One nanobody, one target: substitutions at a Cas2 interface

The target is a bacterial CRISPR-associated endoribonuclease, Cas2.

Target sequence: MMFVLVAYDISDTSRRNRVAKILSSCGERVNFSVFECEFKKAEIFRKLKRELKGAIRPKEDHVRYYPICRKCRNKISVQGYGGTTGHETVRFA

Starting nanobody, numbered sequentially along the chain shown: EVQLQESGGGLVQAGGSLRLSCAASGSISSNSIVGWYRQAPGKQREVVAVITPRGRLEYVDSVKGRFTISRDNAKNTVYLQMNSLKPEDTAVYYCNVILLDGGIRYEWGKGTLVTVSS

Computed backbone of the complex, before any changes:
Amino acid sequence: MMFVLVAYDISDTSRRNRVAKILSSCGERVNFSVFECEFKKAEIFRKLKRELKGAIRPKEDHVRYYPICRKCRNKISVQGYGGTTGHETVRFA
Amino acid sequence: EVQLQESGGGLVQAGGSLRLSCAASGSISSNSIVGWYRQAPGKQREVVAVITPRGRLEYVDSVKGRFTISRDNAKNTVYLQMNSLKPEDTAVYYCNVILLDGGIRYEWGKGTLVTVSS
Repeated sequence: MMFVLVAYDISDTSRRNRVAKILSSCGERVNFSVFECEFKKAEIFRKLKRELKGAIRPKEDHVRYYPICRKCRNKISVQGYGGTTGHETVRFA
Repeated sequence: EVQLQESGGGLVQAGGSLRLSCAASGSISSNSIVGWYRQAPGKQREVVAVITPRGRLEYVDSVKGRFTISRDNAKNTVYLQMNSLKPEDTAVYYCNVILLDGGIRYEWGKGTLVTVSS
């Protein structure tokens, strides 16, 4: 089990929303610019990185990946990022 | 380790203004994500505003045009200017910093109560 924090800084609203949609399938939103993701296998993480690479413009957009320990994960559920609630079926302790 | 302390909360009439401050006990790296969150009674904590490391500002729809997030790097302080306050803005407001240098740490303030009366 890999835990990865994904932080992005994307000025274009359309591309930013697409990145957030992709990350929502594999992680919990921390805020407008950060998701905490879990991957059972490194291959799944590599596929995500390829998908995100296709969704951004590398000269303008920044996406950074930070491996994190289980204890380092955000412990507080957060919502309210433009009318979409967070994942209610996954809780952080 | 960085400690955060909010101030500026209080009781205000609807339509009024408040300015919240969040003082950090140490230097906040430019590679940090700073933000304000709030938690109303009986609700989950929600993100209000964020400043990205590159200075991009994001706001929840319900506060756009009324709230302004800013930071003063020289003072290690983050601000939330709240104008045209509504009763639904009543909440405990929390400052948060996500430190991305070295290791990942989430730093939260203790919160400051904002009460908006009708």

Every structure and every binding outcome here is computed, not measured, and any of them could be mistaken.

The first mutant carries two substitutions in the third binding loop (CDR3): isoleucine 98 to leucine and tyrosine 106 to glutamate. The likely effect of the pair is that binding gets weaker, so the starting design remains the incumbent. In that design, Ile98 packs against the target's Val34, while Tyr106 lies against the target's Val30, Glu36 and Asn74 and hydrogen-bonds to Glu36. The model finds no dependable bound arrangement for the mutant, so there are no new contacts to read. Glutamate would put a negative charge beside the target's own Glu36, which may be part of the trouble, but the two changes can't be separated here.

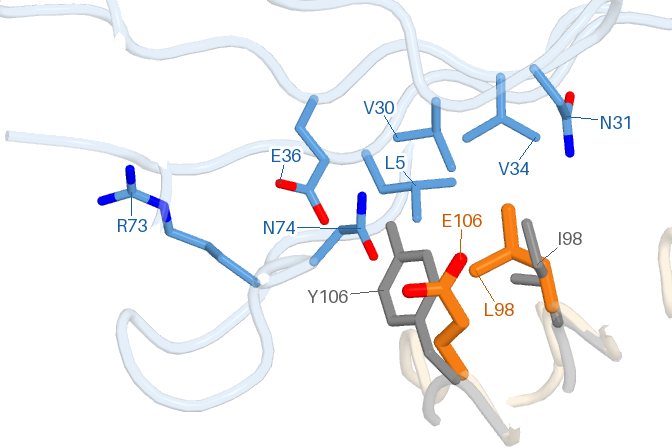
Isoleucine 98 to leucine and tyrosine 106 to glutamate, laid onto the earlier design's pose, with the old side chains in gray, the new ones in orange and target residues including Val34, Glu36 and Asn74 in blue. Here and below, any dashes link polar atoms that lie close in one sampled model; the text follows the consensus of the predictions, so the two can differ.

The next mutant has valine 50 to isoleucine, at the start of the second binding loop (CDR2). Where this substitution is made, the binder's affinity is predicted to climb, and the mutant becomes the incumbent. Val50 packs on the target's Asn31 and Phe32, and Ile50 does the same. Isoleucine is the larger greasy side chain, so it may simply fill that spot better. Elsewhere, Ile98 loses its packing on the target's Val34 and Tyr106 loses its packing on Val30, so the contacts alone don't account for the gain.

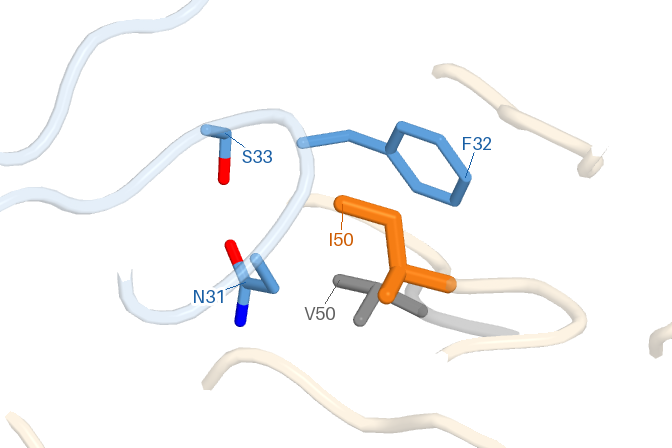
Valine 50 to isoleucine, shown with the target's Asn31, Phe32 and Ser33.

Now two CDR2 substitutions together: arginine 56 to isoleucine and glutamate 58 to tryptophan. Probably, the pair leaves the binder binding the target far less tightly, and the incumbent stays. Before the change, Arg56 forms a salt bridge with the target's Asp9 and touches Ile10, despite sitting near the like-charged Arg16. Glu58 forms a salt bridge with that same Arg16 and packs on Phe32. The mutant has no reliable predicted pose. Both new side chains are uncharged, so neither can replace a salt bridge, a plausible reason for the large loss. How much each substitution contributes is unknown.

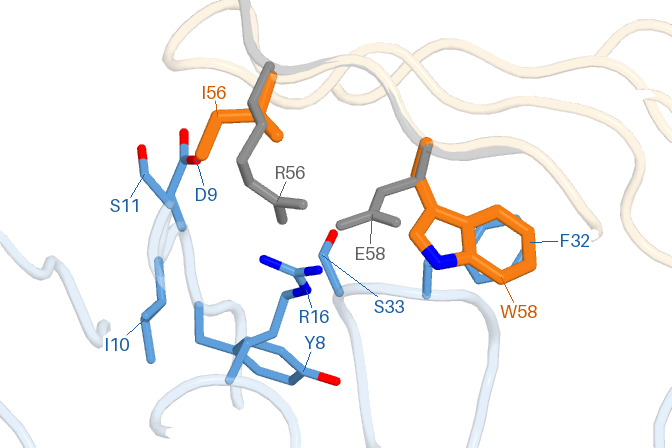
Arginine 56 to isoleucine and glutamate 58 to tryptophan, laid onto the earlier design's pose, near the target's Asp9, Ile10, Arg16 and Phe32.

Another mutant pairs arginine 54 to tyrosine, in CDR2, with tyrosine 106 to aspartate, in CDR3. The likely effect of the two is that binding gets much weaker, and the incumbent is kept. Arg54 packs on the target's Asp9 and His62, its side chain hydrogen-bonds to the backbone of Asp9 and Glu60, and its own backbone also bonds to Asp9. Tyr106 hydrogen-bonds to Glu36 and packs on Asn74. Once again the model can't place the mutant with any assurance. Aspartate, like glutamate before it, would set a negative charge near the target's Glu36. That may hurt, but the loss of Arg54 is mixed in with it.

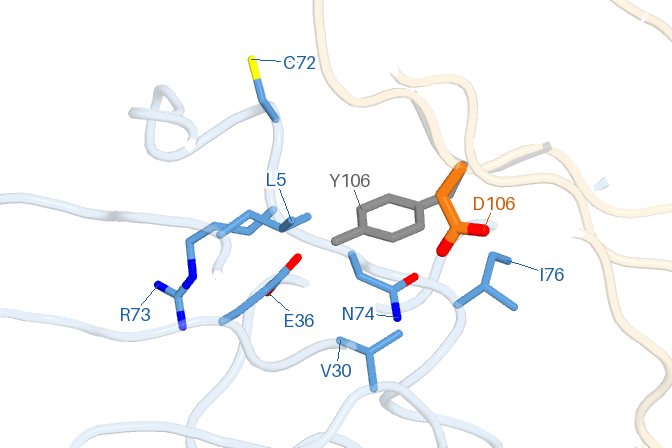
Tyrosine 106 to aspartate, laid onto the earlier design's pose, with the target's Glu36, Arg73 and Asn74 among the residues drawn.

Next come glutamate 58 to aspartate, in CDR2, and leucine 100 to isoleucine, in CDR3. Where these are made together, the binder's affinity is expected to be preserved, and with no gain to show, the incumbent stands. Asp58 still packs on the target's Phe32 but loses the salt bridge and packing that Glu58 has with Arg16. Ile100 packs on the target's Tyr66 just as Leu100 does. Aspartate keeps the negative charge, though on a shorter side chain, which may be why the lost contact costs so little.

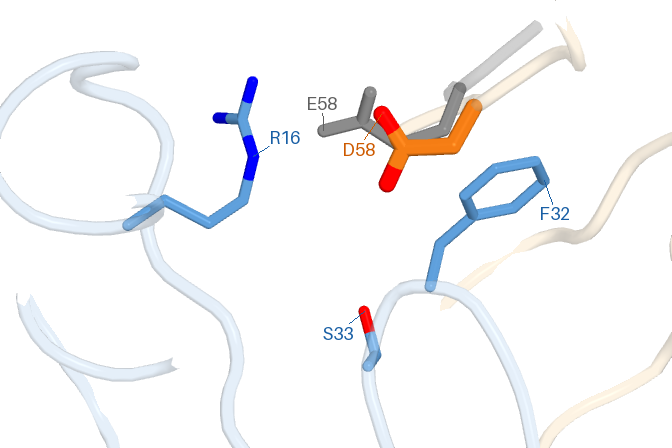
Glutamate 58 to aspartate, shown with the target's Arg16, Phe32 and Ser33.

The same position is changed alone in the mutant with glutamate 58 to tyrosine. Probably, this leaves the binder binding the target far less tightly, so the incumbent holds. Glu58 reaches the target's Arg16 through a salt bridge and rests on Phe32. With tyrosine there, no trustworthy pose emerges. Tyrosine could in principle lie against Phe32, but it has no negative charge to offer Arg16. Since aspartate is tolerated, at least alongside the change at 100, the charge looks like the feature worth keeping.

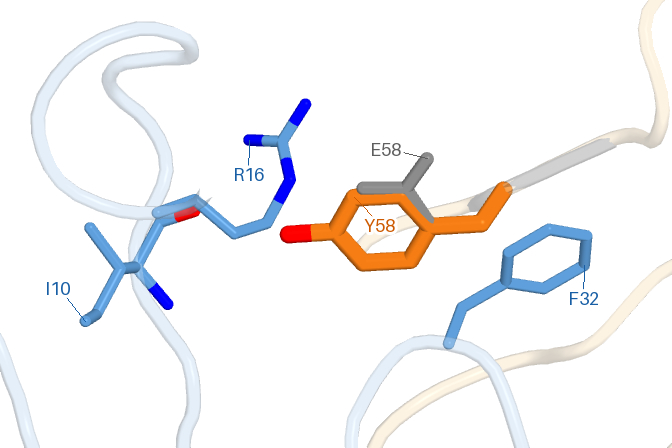
Glutamate 58 to tyrosine, laid onto the earlier design's pose, near the target's Ile10, Arg16 and Phe32.

Threonine 52 to serine is a small substitution in CDR2. Its likely effect is that binding gets weaker, and the incumbent isn't replaced. Thr52 both hydrogen-bonds to the target's Asp9 and packs on it. Ser52 keeps the hydrogen bond but not the packing, and nearby Arg54 loses its side-chain bond to the backbone of Asp9. Serine lacks threonine's methyl group, so the missing packing is a reasonable suspect.

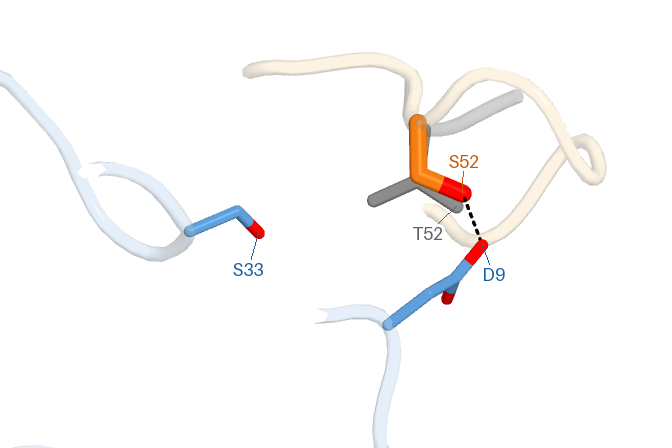
Threonine 52 to serine, shown with the target's Asp9 and Ser33.

One residue along, another mutant has proline 53 to isoleucine. Where this is made, the binder's affinity is predicted to climb, and the mutant takes over as the incumbent. Pro53 makes only slight contact with the target's Asp9, whereas Ile53 packs on the target's Arg64. Ile98 also regains its packing on Val34. There is a price: Arg54 loses its side-chain hydrogen bonds to the backbone of Asp9 and Glu60. On balance, the extra greasy contact probably outweighs them.

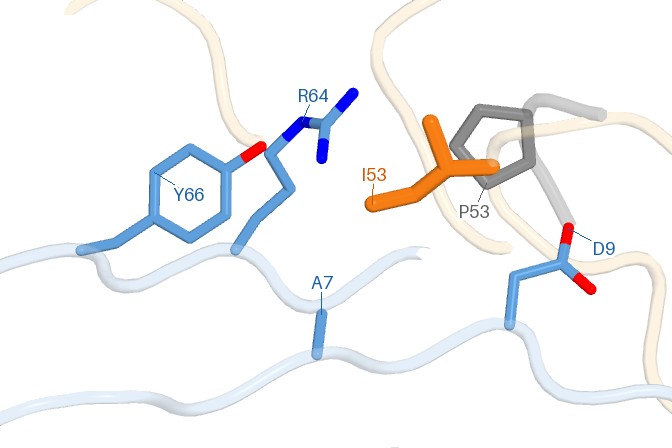
Proline 53 to isoleucine, shown with the target's Ala7, Asp9, Arg64 and Tyr66.

The following mutant combines isoleucine 50 to tyrosine, in CDR2, with leucine 100 to lysine, in CDR3. Probably, the pair leaves the binder binding the target far less tightly, and the incumbent stays. Ile50 packs on the target's Asn31 and Phe32, and Leu100 packs on Tyr66. The mutant yields no pose that can be relied on. Tyrosine is much bulkier than isoleucine, and lysine brings a charge to a place where a greasy side chain was resting on an aromatic one. Either could be to blame, and nothing here tells them apart.

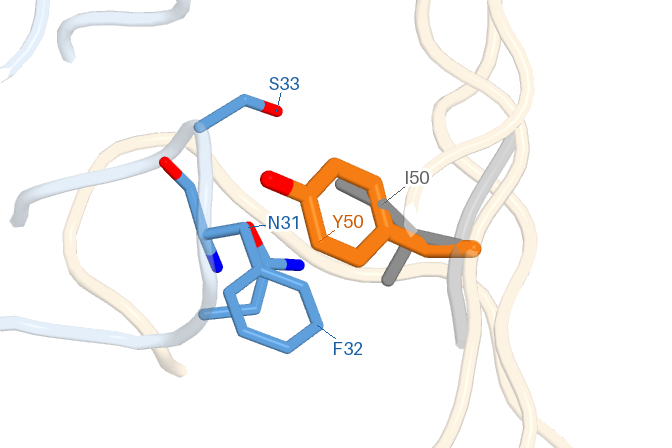
Isoleucine 50 to tyrosine, laid onto the earlier design's pose, near the target's Asn31, Phe32 and Ser33.

Arginine 54 to aspartate, in CDR2, is joined by isoleucine 104 to valine, in CDR3. The likely effect of the two is that binding gets stronger, and this mutant becomes the incumbent. Arg54 packs on the target's Asp9 and His62 and hydrogen-bonds to His62. Asp54 keeps that bond, and its backbone still bonds to Asp9, but it also forms a salt bridge with the target's Arg64. The gain comes even though Asp54 sits close to the like-charged Asp9. Val104 packs on Tyr66 and Ile68, as Ile104 does, and adds Leu5. The new salt bridge is an attractive explanation, but the substitutions arrive together and the credit can't be divided.

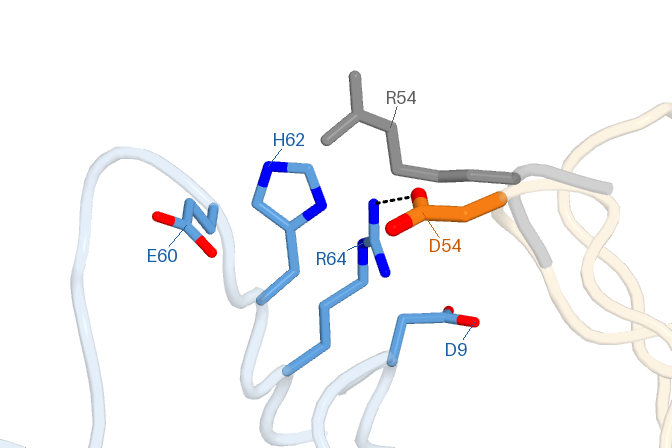
Arginine 54 to aspartate, shown with the target's Asp9, Glu60, His62 and Arg64.

Threonine 52 to serine now appears again, on this changed background. Where it is made, the binder's affinity is again predicted to slip, and the incumbent remains. As before, Ser52 holds the hydrogen bond to the target's Asp9 and gives up the packing. This time the other losses lie in the framework, where Gln44 and Glu46 no longer pack on the target's Gln79, nor Val47 on Tyr81. The shared feature of the two tests is the missing methyl group, which strengthens the case for threonine.

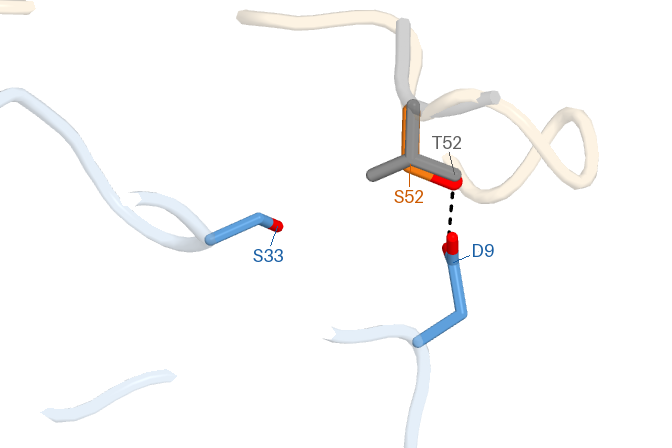
Threonine 52 to serine on the newer background, shown with the target's Asp9 and Ser33.

The next pair is serine 29 to proline, in the first binding loop (CDR1), and isoleucine 50 to glutamine, in CDR2. Probably, it leaves the binder binding the target more tightly, and the mutant becomes the incumbent. Position 29 has no lasting contact with the target before or after. Gln50 keeps the packing on Asn31 and Phe32 and adds hydrogen bonds to Asn31, Ser33 and the backbone of Phe32, which isoleucine's side chain can't make. Ile53 gains packing on Tyr66. Glu58 gives up its salt bridge with Arg16 and hydrogen-bonds to Ser33 instead. The new polar contacts probably help, though a contribution from Pro29 can't be excluded.

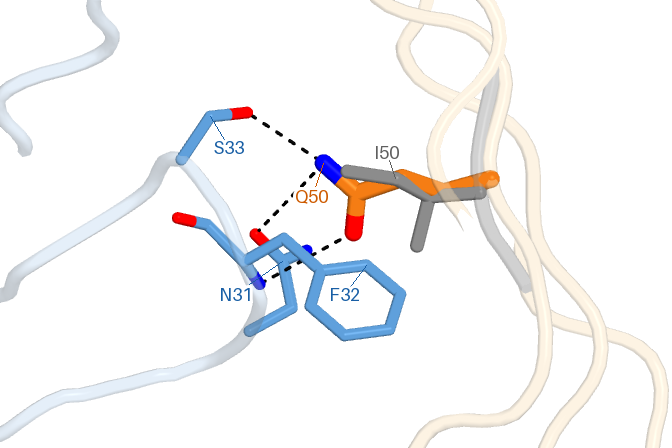
Isoleucine 50 to glutamine, shown with the target's Asn31, Phe32 and Ser33.

Back in CDR3, tyrosine 106 to phenylalanine is tested alone. The likely effect of this substitution is that binding gets much weaker, and the incumbent is unchanged. Tyr106 packs on the target's Val30, Glu36, Arg73 and Asn74 and hydrogen-bonds to Glu36. Phe106 still packs on Val30, but turns to Leu5 and Ile76 for the rest, and the bond to Glu36 is gone. Phenylalanine is tyrosine without the hydroxyl, so that small polar group appears to matter a great deal.

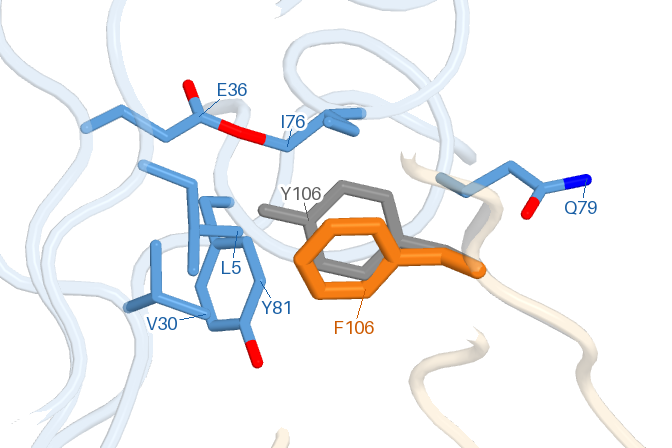
Tyrosine 106 to phenylalanine, with the old binder laid onto the new pose, near the target's Leu5, Val30, Glu36 and Ile76.

In CDR1, another mutant has isoleucine 33 to tryptophan. Where this is made, the binder's affinity is predicted to slip badly, and the incumbent stays. Ile33 only grazes the target's Ala7, Asn31 and Val34. Trp33 packs firmly on Ala7, Val34 and Tyr66, yet the whole binder shifts. Gln50 and the framework's Tyr37 lose their hydrogen bonds to Asn31, and Thr52 loses its bond to Asp9. Tryptophan is probably too large for this spot, gaining contact locally while disturbing better contacts around it.

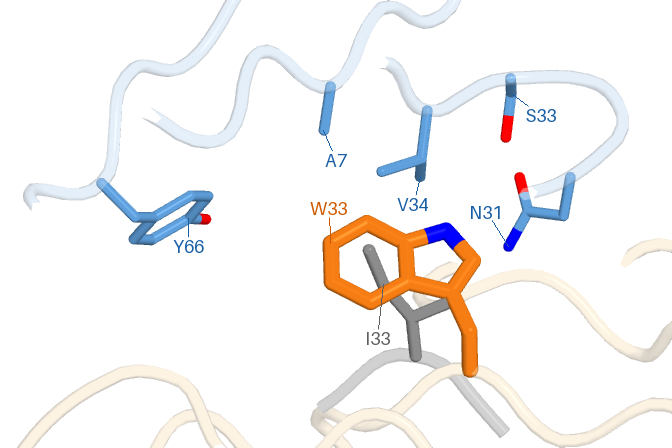
Isoleucine 33 to tryptophan, shown with the target's Ala7, Asn31, Val34 and Tyr66.

Aspartate 54 to isoleucine, in CDR2, comes together with isoleucine 98 to alanine, in CDR3. Probably, the two leave the binder binding the target far less tightly, and the incumbent is retained. Asp54 has its salt bridge with the target's Arg64 and its hydrogen bond to His62, and Ile98 packs on Val34. No convincing pose is predicted for the mutant. Isoleucine can't form a salt bridge, and alanine offers less surface for packing, so both changes may contribute.

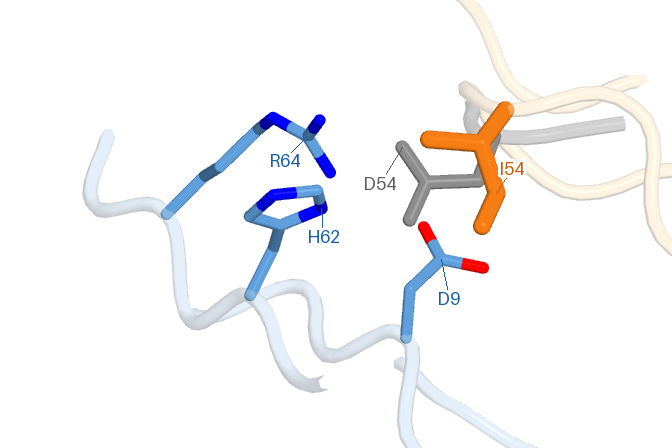
Aspartate 54 to isoleucine, laid onto the earlier design's pose, near the target's Asp9, His62 and Arg64.

Tyrosine 106 to arginine is also made alone. The likely effect is that binding gets much weaker, and the incumbent keeps its place. Tyr106 has the same contacts as before, including the hydrogen bond to the target's Glu36, and the arginine mutant has no dependable pose. An arginine might be expected to pair with Glu36, but it would also bring positive charge near the target's Arg73. The contacts don't settle which effect dominates.

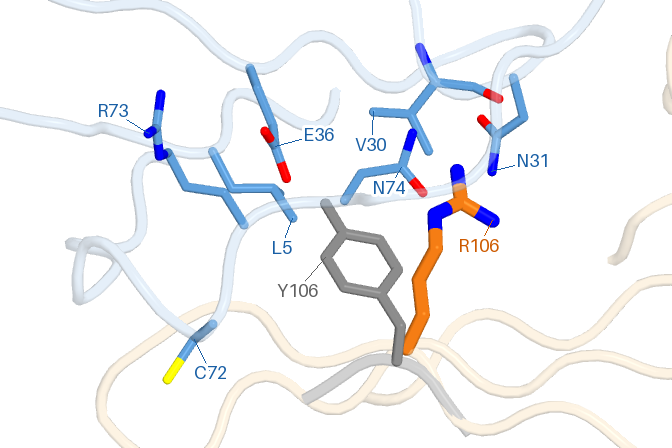
Tyrosine 106 to arginine, laid onto the earlier design's pose, near the target's Glu36, Arg73 and Asn74.

The best design overall is therefore the mutant that brought in Pro29 and Gln50, which also carries Ile53, Asp54 and Val104. It is predicted to bind far more strongly than the starting nanobody.

Best design: EVQLQESGGGLVQAGGSLRLSCAASGSIPSNSIVGWYRQAPGKQREVVAQITIDGRLEYVDSVKGRFTISRDNAKNTVYLQMNSLKPEDTAVYYCNVILLDGGVRYEWGKGTLVTVSS

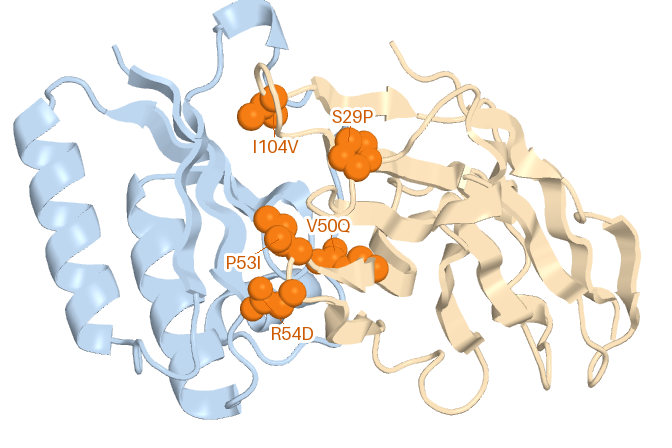
The whole final complex, with the target in pale blue, the binder in pale orange and the side chains that differ from the start as orange spheres.

What does this target want from a binder? The predictions favor tyrosine at 106 most clearly. Phenylalanine and arginine each do badly there alone, and the acidic replacements do badly in company, so the position seems to need both an aromatic ring and a hydroxyl facing the target's Glu36.

In CDR2, they favor threonine at 52, to bond with and pack on the target's Asp9, and a greasy side chain such as isoleucine at 53, against Arg64 and Tyr66. Position 54 seems suited to aspartate, which can pair with Arg64, though it was only tested alongside other changes. Position 58 favors an acid near Arg16, and tyrosine is a poor substitute. Keeping Arg56 opposite Asp9 looks prudent, but its replacement was never tried alone. At 50, isoleucine improves on valine, and glutamine looks better still beside Asn31, Phe32 and Ser33, with the caveat that Pro29 came with it.

In CDR3, modest greasy side chains suit positions 98, 100 and 104, facing Val34, Tyr66 and the Leu5 and Ile68 area. The things to avoid are bulk at 33, probably bulk at 50 and charge at 100, and any exchange that gives up a well-matched polar contact for mere size.